Nanobody changes against a MIP18 family-like protein

The target was a MIP18 family-like domain-containing protein from Lactobacillaceae.

Target sequence: MDQEKLVNDILTALGRVIDPELGIDILNLGLIYDVEVNEHTALVKMTLTTMGCPLSDILEANIKKEITQIEGIDDCQVKIVWYPVWTADKISEAGKRALGLVR

Starting nanobody, numbered sequentially along its chain: QVQLVESGGGLVQAGGSLRLSCAASGFTERIYEMAWFRRAPGKEREFVAAISWLAGSTFYTDSVKGRFTISRDHAKNTVSLQMNSLRPEDTAVYYCAARAVGVDNPGGYDYWGQGTRVTVSA

Predicted starting complex, target first:
Amino acid sequence: MDQEKLVNDILTALGRVIDPELGIDILNLGLIYDVEVNEHTALVKMTLTTMGCPLSDILEANIKKEITQIEGIDDCQVKIVWYPVWTADKISEAGKRALGLVR
Amino acid sequence: QVQLVESGGGLVQAGGSLRLSCAASGFTERIYEMAWFRRAPGKEREFVAAISWLAGSTFYTDSVKGRFTISRDHAKNTVSLQMNSLRPEDTAVYYCAARAVGVDNPGGYDYWGQGTRVTVSA
């Protein structure tokens, strides 16, 4: 199993998961802190823009849907973490421009 | 675990062109965006251009739009910045940077090159 390819495939899949309030992908939002692959299971470590975000279940479901479509991945576990605290500085340059936050 | 090495800087007259290159090595599969920043003497580092590693979308600060082009060569794991119609205010040290997952400061630029100097004479 080529772990480098699977990591690339996972990141590509995460780039298709859109935050429904902001309209950009969760990777450009800086919400994804780590990805790991153990055998046929992907582990996605991520945060949310605010604690208690009501969209967390929707985002988790969409992440699992996209990632389990990857050949070689049978299961996806999403771990929500709160440290380091997310700030708008974690938004990528692509994301900032898509959101109109450019200076 | 990712190493970035810039090249292509130099001295050029206003109106001229330079092409900067940044070679990425190591765990490059974790990268999802690469960017160029620059620091002029006595100023803060500022964003110049970015390319999404996965989607290929490009973004530019307003002062370089139409003059600079960022591009990626997947086979060589390189990112380039073609700089045309250079102006004296483009004089700076140019830095390559990368955003990746699984780093100490997630969501930020955690990998930086050493910088390559660009001097544009009047």

All structures and outcomes here were computed, not measured in an assay.

The predicted binding call for E33L with G107N was about even, so the starting design remained the running best. The binder shifted its pose: Glu33 had hydrogen-bonded to the backbone of target Glu93, whereas Leu33 lay against target Val7. Binder Asn107 found no steady partner.

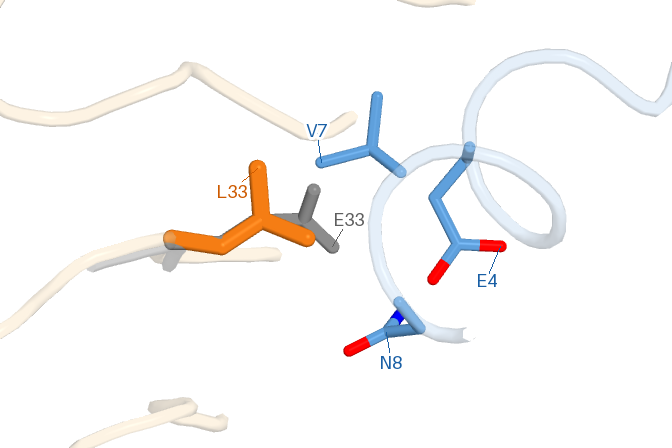
E33L near target Glu4, Val7 and Asn8, with the old binder laid onto the new pose (old side chain gray, new orange, target blue). In every panel, a dashed line is a polar contact in that particular model; the discussion ignores those that don't recur across predictions.

With W53K and F59Y, the binder's modelled hold tightened, and this mutant became the running best. In its CDR2 loop, Lys53 only grazed target Asn8, while Tyr59 kept contact with target Ala94 but not Arg97. The contacts did not explain the gain.

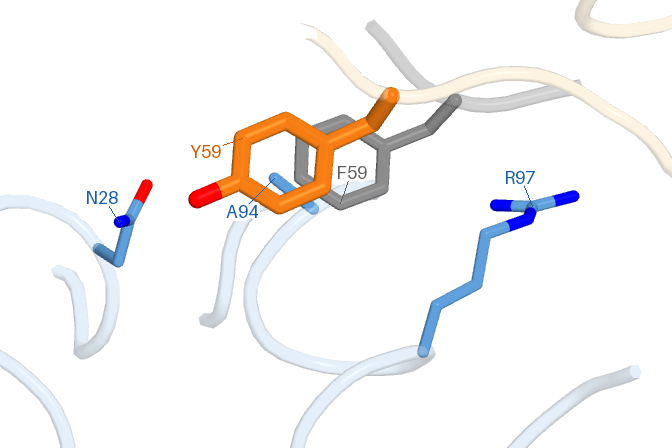
F59Y near target Asn28, Ala94 and Arg97.

Basically, R99Q, G102N and P106Y pushed predicted binding far downward, and they were dropped. The mutant could not be placed reliably. Binder Arg99 and Pro106 had hydrogen-bonded to target Lys90, and binder Gly102 had paired backbones with target Tyr33, so several CDR3 anchors may have been disturbed together.

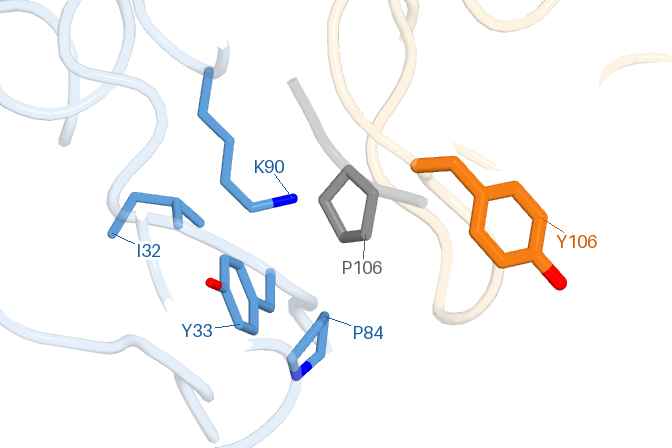
P106Y on the earlier pose, near target Tyr33, Pro84 and Lys90.

The computed call for E29S, L54E and Y109L was a gain, and all three were kept. Binder Glu29 had held a negative charge close to target Glu4. Ser29 hydrogen-bonded to that residue instead, plausibly turning repulsion into attraction. Binder Glu54 and Leu109 made lighter contact than their predecessors, while binder Glu33 settled against target Ser92 and Glu93.

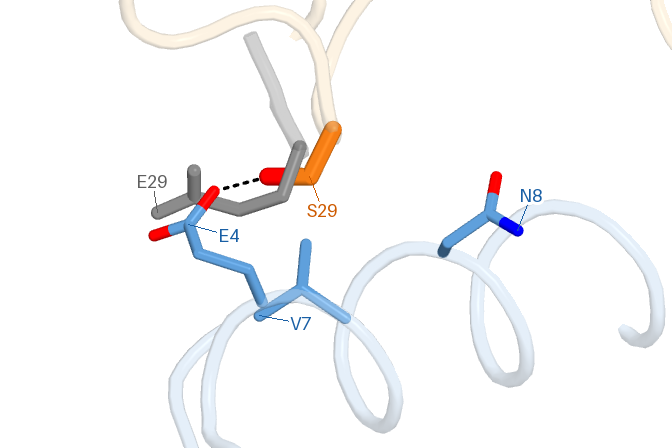
E29S near target Glu4, Val7 and Asn8.

With E54Y, Y59R and L109V, the predicted hold loosened sharply, and the running best stood. No dependable pose emerged. Of the replaced binder residues, only Tyr59 had packed closely, against target Ala94 and Arg97. An arginine there might have been repelled by Arg97, though it was not tested alone.

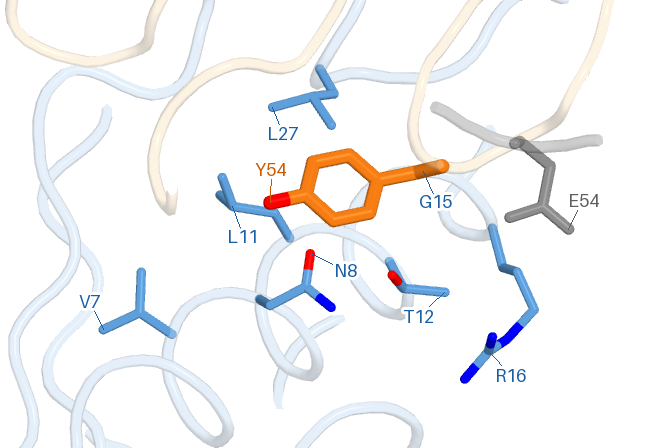
E54Y on the earlier pose, near target Thr12, Gly15 and Arg16.

Y32L, R99E and G107H drove expected binding steeply downward and were discarded. The pose became uncertain. Binder Tyr32 had rested on target Leu27, and binder Arg99 had formed a salt bridge with target Glu93. Reversing that charge could have set two acids against each other.

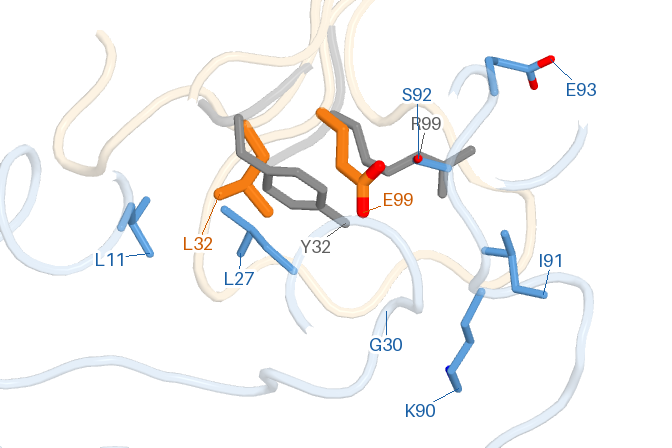
R99E and Y32L on the earlier pose, near target Leu27, Ser92 and Glu93.

For K53I, P106G and L109I, the predicted binding call was a gain, giving a new running best. Binder Ile53 gave up the lysine's contacts with target Asn8, Leu11 and Thr12, but its neighbors engaged. Binder Ser52 hydrogen-bonded to target Asn28, and binder Glu54 packed against target Leu11 and hydrogen-bonded to Thr12. CDR2 may have seated better, although the two CDR3 changes, which only brushed the target, could also have contributed.

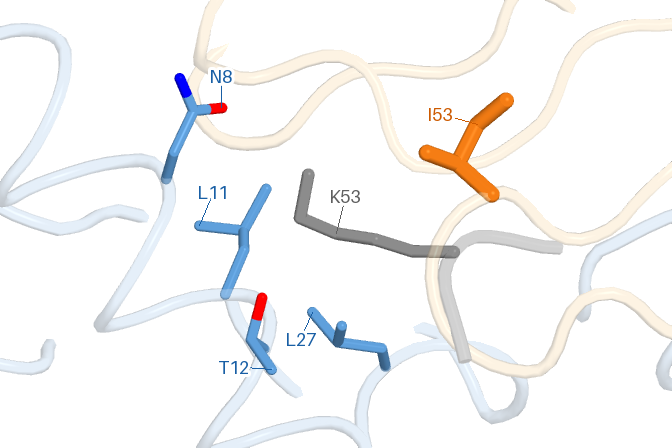
K53I near target Asn8, Leu11 and Thr12.

With E54L and Y59F, the modelled hold loosened, and neither was kept. Binder Leu54 still met target Leu11, but its nonpolar side chain could not hydrogen-bond to Thr12. Binder Phe59, lacking the hydroxyl, no longer reached target Ala98. The bond from binder Ser52 to target Asn28 also disappeared.

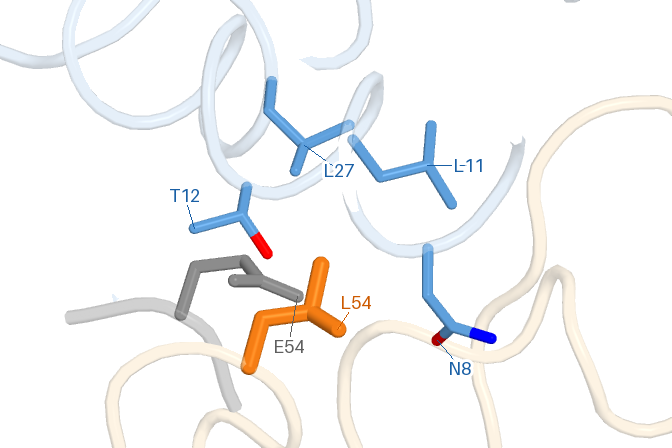
E54L near target Leu11, Thr12 and Leu27.

Basically, G102V and G107N pushed predicted binding downward, leaving the running best in place. Binder Val102 lost the backbone pairing with target Tyr33, perhaps because a branched residue could not fit as glycine had. Binder Asn107 merely skimmed target Lys90.

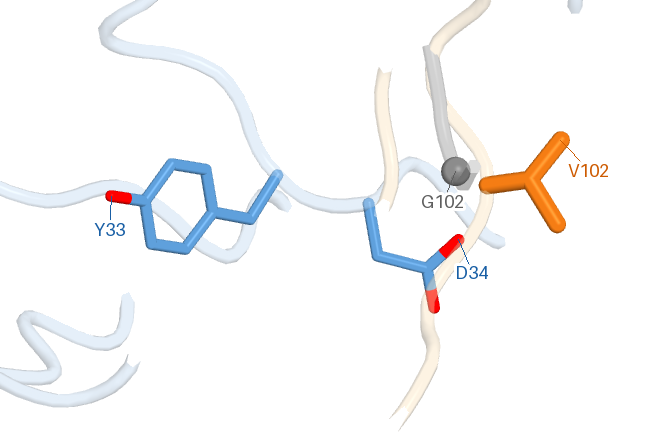
G102V near target Tyr33 and Asp34.

The computed call for S52G, E54P and Y59F was a loss, and the mutant was set aside. Binder Gly52 had no hydroxyl to offer target Asn28. Binder Pro54 lay against target Leu11 and Thr12 without the hydrogen bond, and binder Phe59 again missed target Ala98. The remaining packing apparently could not make up for the lost polar groups.

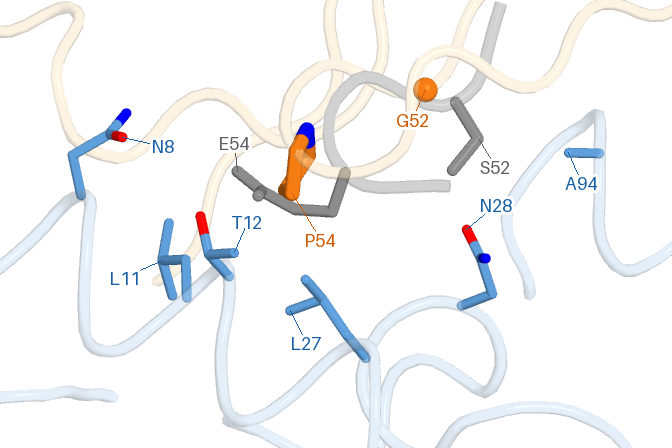
E54P and S52G near target Leu11, Thr12 and Asn28.

With E33N, Y59V and I109K, the expected hold loosened greatly, so none was retained. The mutant had no convincing placement. Binder Glu33 had hydrogen-bonded to the backbone of target Glu93 and Ala94, and binder Tyr59 had covered target Ala94, Arg97 and Ala98. Shorter side chains may have failed to reach this helix.

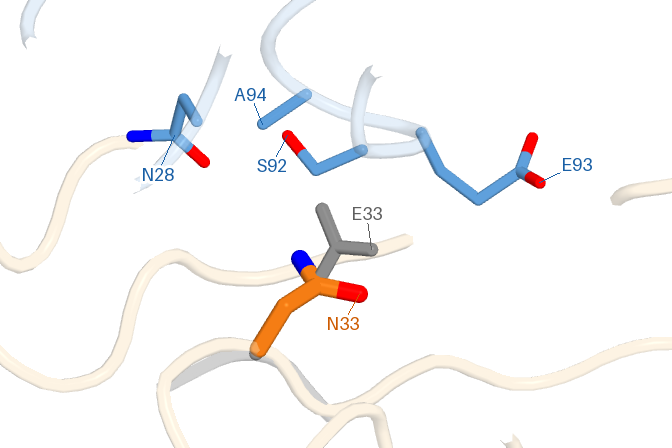
E33N on the earlier pose, near target Ser92, Glu93 and Ala94.

E54V and G107K moved predicted binding downward and were dropped. Binder Val54 added contact with target Leu27 but lost the hydrogen bond to Thr12, and binder Lys107 made no lasting contact. A new salt bridge between binder Asp104 and target Lys90 seemingly did not compensate.

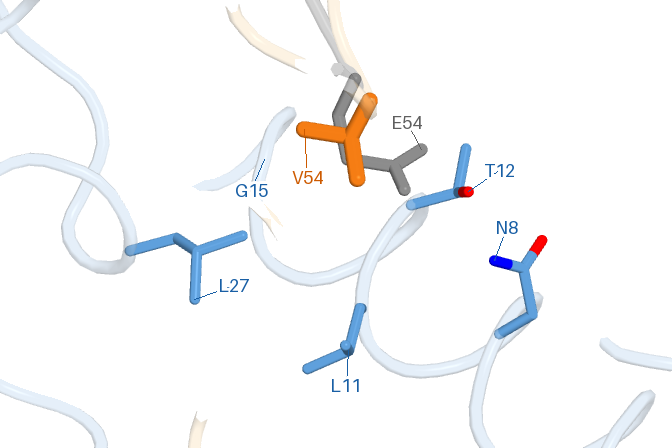
E54V near target Leu11, Thr12 and Leu27.

The modelled call for S29Y with R30H was a large loss, and the running best stood. Binder Tyr29 still touched target Glu4 but no longer hydrogen-bonded to it. Binder Arg30 had formed a salt bridge with target Asp34 and bonded to the backbone of Val35. The shorter, mostly neutral His30 did neither and rested on target Val7.

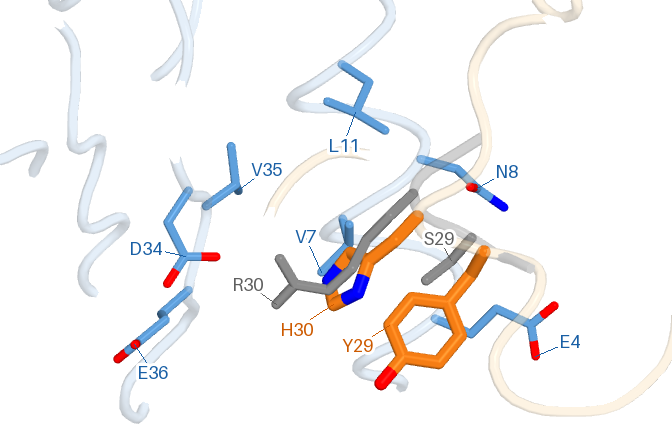
S29Y and R30H near target Glu4, Val7, Asp34 and Val35.

With S29E, E54L and Y59F, the predicted hold loosened sharply, and the mutant was discarded. The last two changes had cost less on their own, which pointed to S29E for the extra loss. Binder Glu29 again faced target Glu4, probably replacing a hydrogen bond with repulsion.

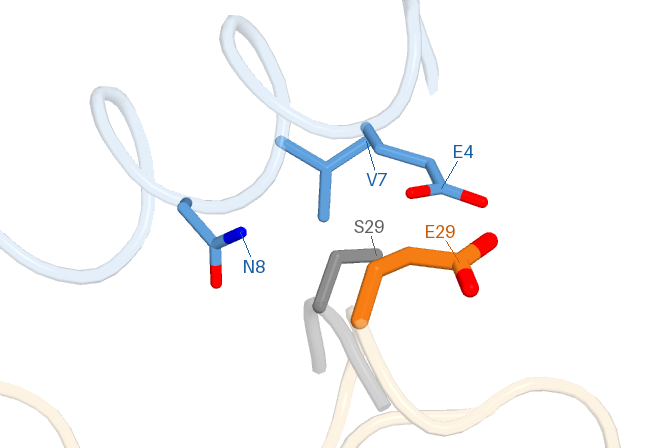
S29E near target Glu4, Val7 and Asn8.

Basically, E54S, G106S and I109Y pushed computed binding far downward, and none was kept. Binder Ser54, polar but short, only grazed target Leu11 and Thr12, and binder Ser106 had no steady partner. Binder Tyr109 packed against target Glu93 while binder Glu33 stopped doing so, suggesting crowding.

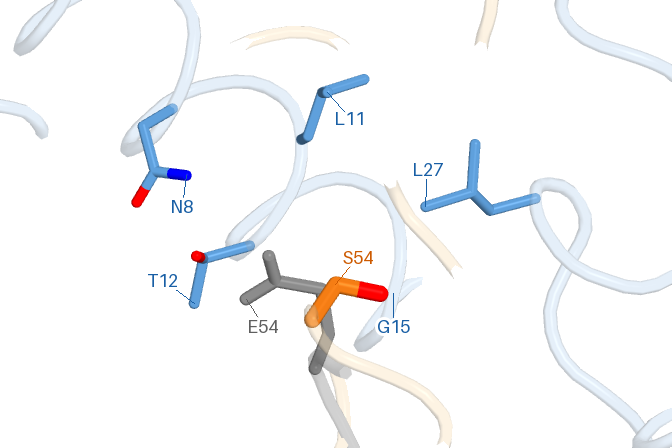
E54S near target Leu11, Thr12 and Gly15.

The predicted call for E33N, E54L and R99H was a large loss, so these too were dropped. Binder Asn33 kept contact with target Ser92 but lost the bonds to the target backbone. Binder His99 bonded to the backbone of target Glu93, forfeiting the salt bridge and the bonds to target Asp89 and Ile91. Binder Leu54 again lacked the bond to target Thr12.

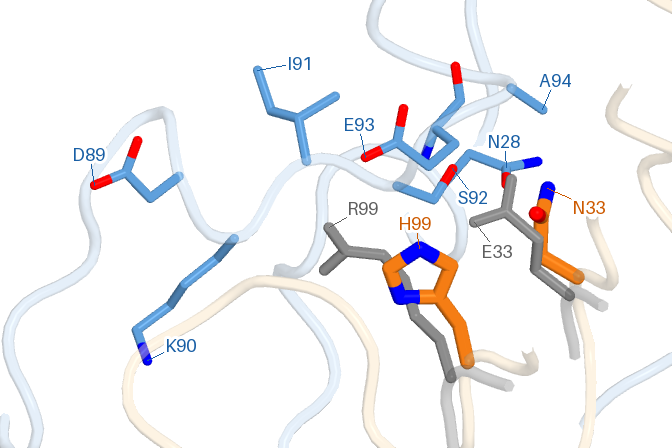
R99H and E33N near target Asp89, Ile91, Ser92 and Glu93.

The overall best design carried E29S, W53I, L54E, F59Y, P106G and Y109I. It had a confidently modelled interface and was predicted to bind far better than the start.

Final sequence: QVQLVESGGGLVQAGGSLRLSCAASGFTSRIYEMAWFRRAPGKEREFVAAISIEAGSTYYTDSVKGRFTISRDHAKNTVSLQMNSLRPEDTAVYYCAARAVGVDNGGGIDYWGQGTRVTVSA

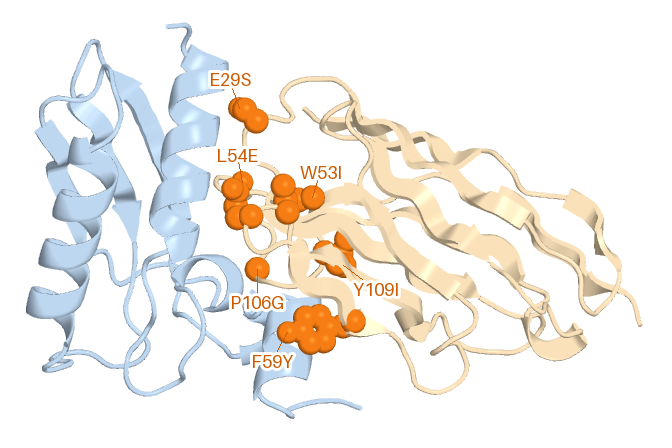
The final complex, with the target pale blue, the binder pale orange and side chains differing from the start as orange spheres.

Because changes came in groups, most preferences at single positions remained inferences. In the binder's CDR1, the predictions favored a small, neutral hydrogen-bonding residue at 29 beside target Glu4, arginine at 30 for target Asp34, and glutamate at 33 for the backbone of target Glu93 and Ala94. In CDR2, they favored serine at 52 for target Asn28, glutamate at 54 to both pack against and bond to target Thr12, and tyrosine at 59 over target Ala94, Arg97 and Ala98. In CDR3, they favored arginine at 99 for target Glu93 and the nearby backbone, and glycine at 102 for target Tyr33. Binder Tyr32, Phe37, Phe47 and Val101 supplied aromatic and nonpolar packing.

The predictions disfavored an acid at binder position 29, along with mutants that replaced either arginine, put a nonpolar or short residue at 54, removed tyrosine from 59 or added a side chain at 102.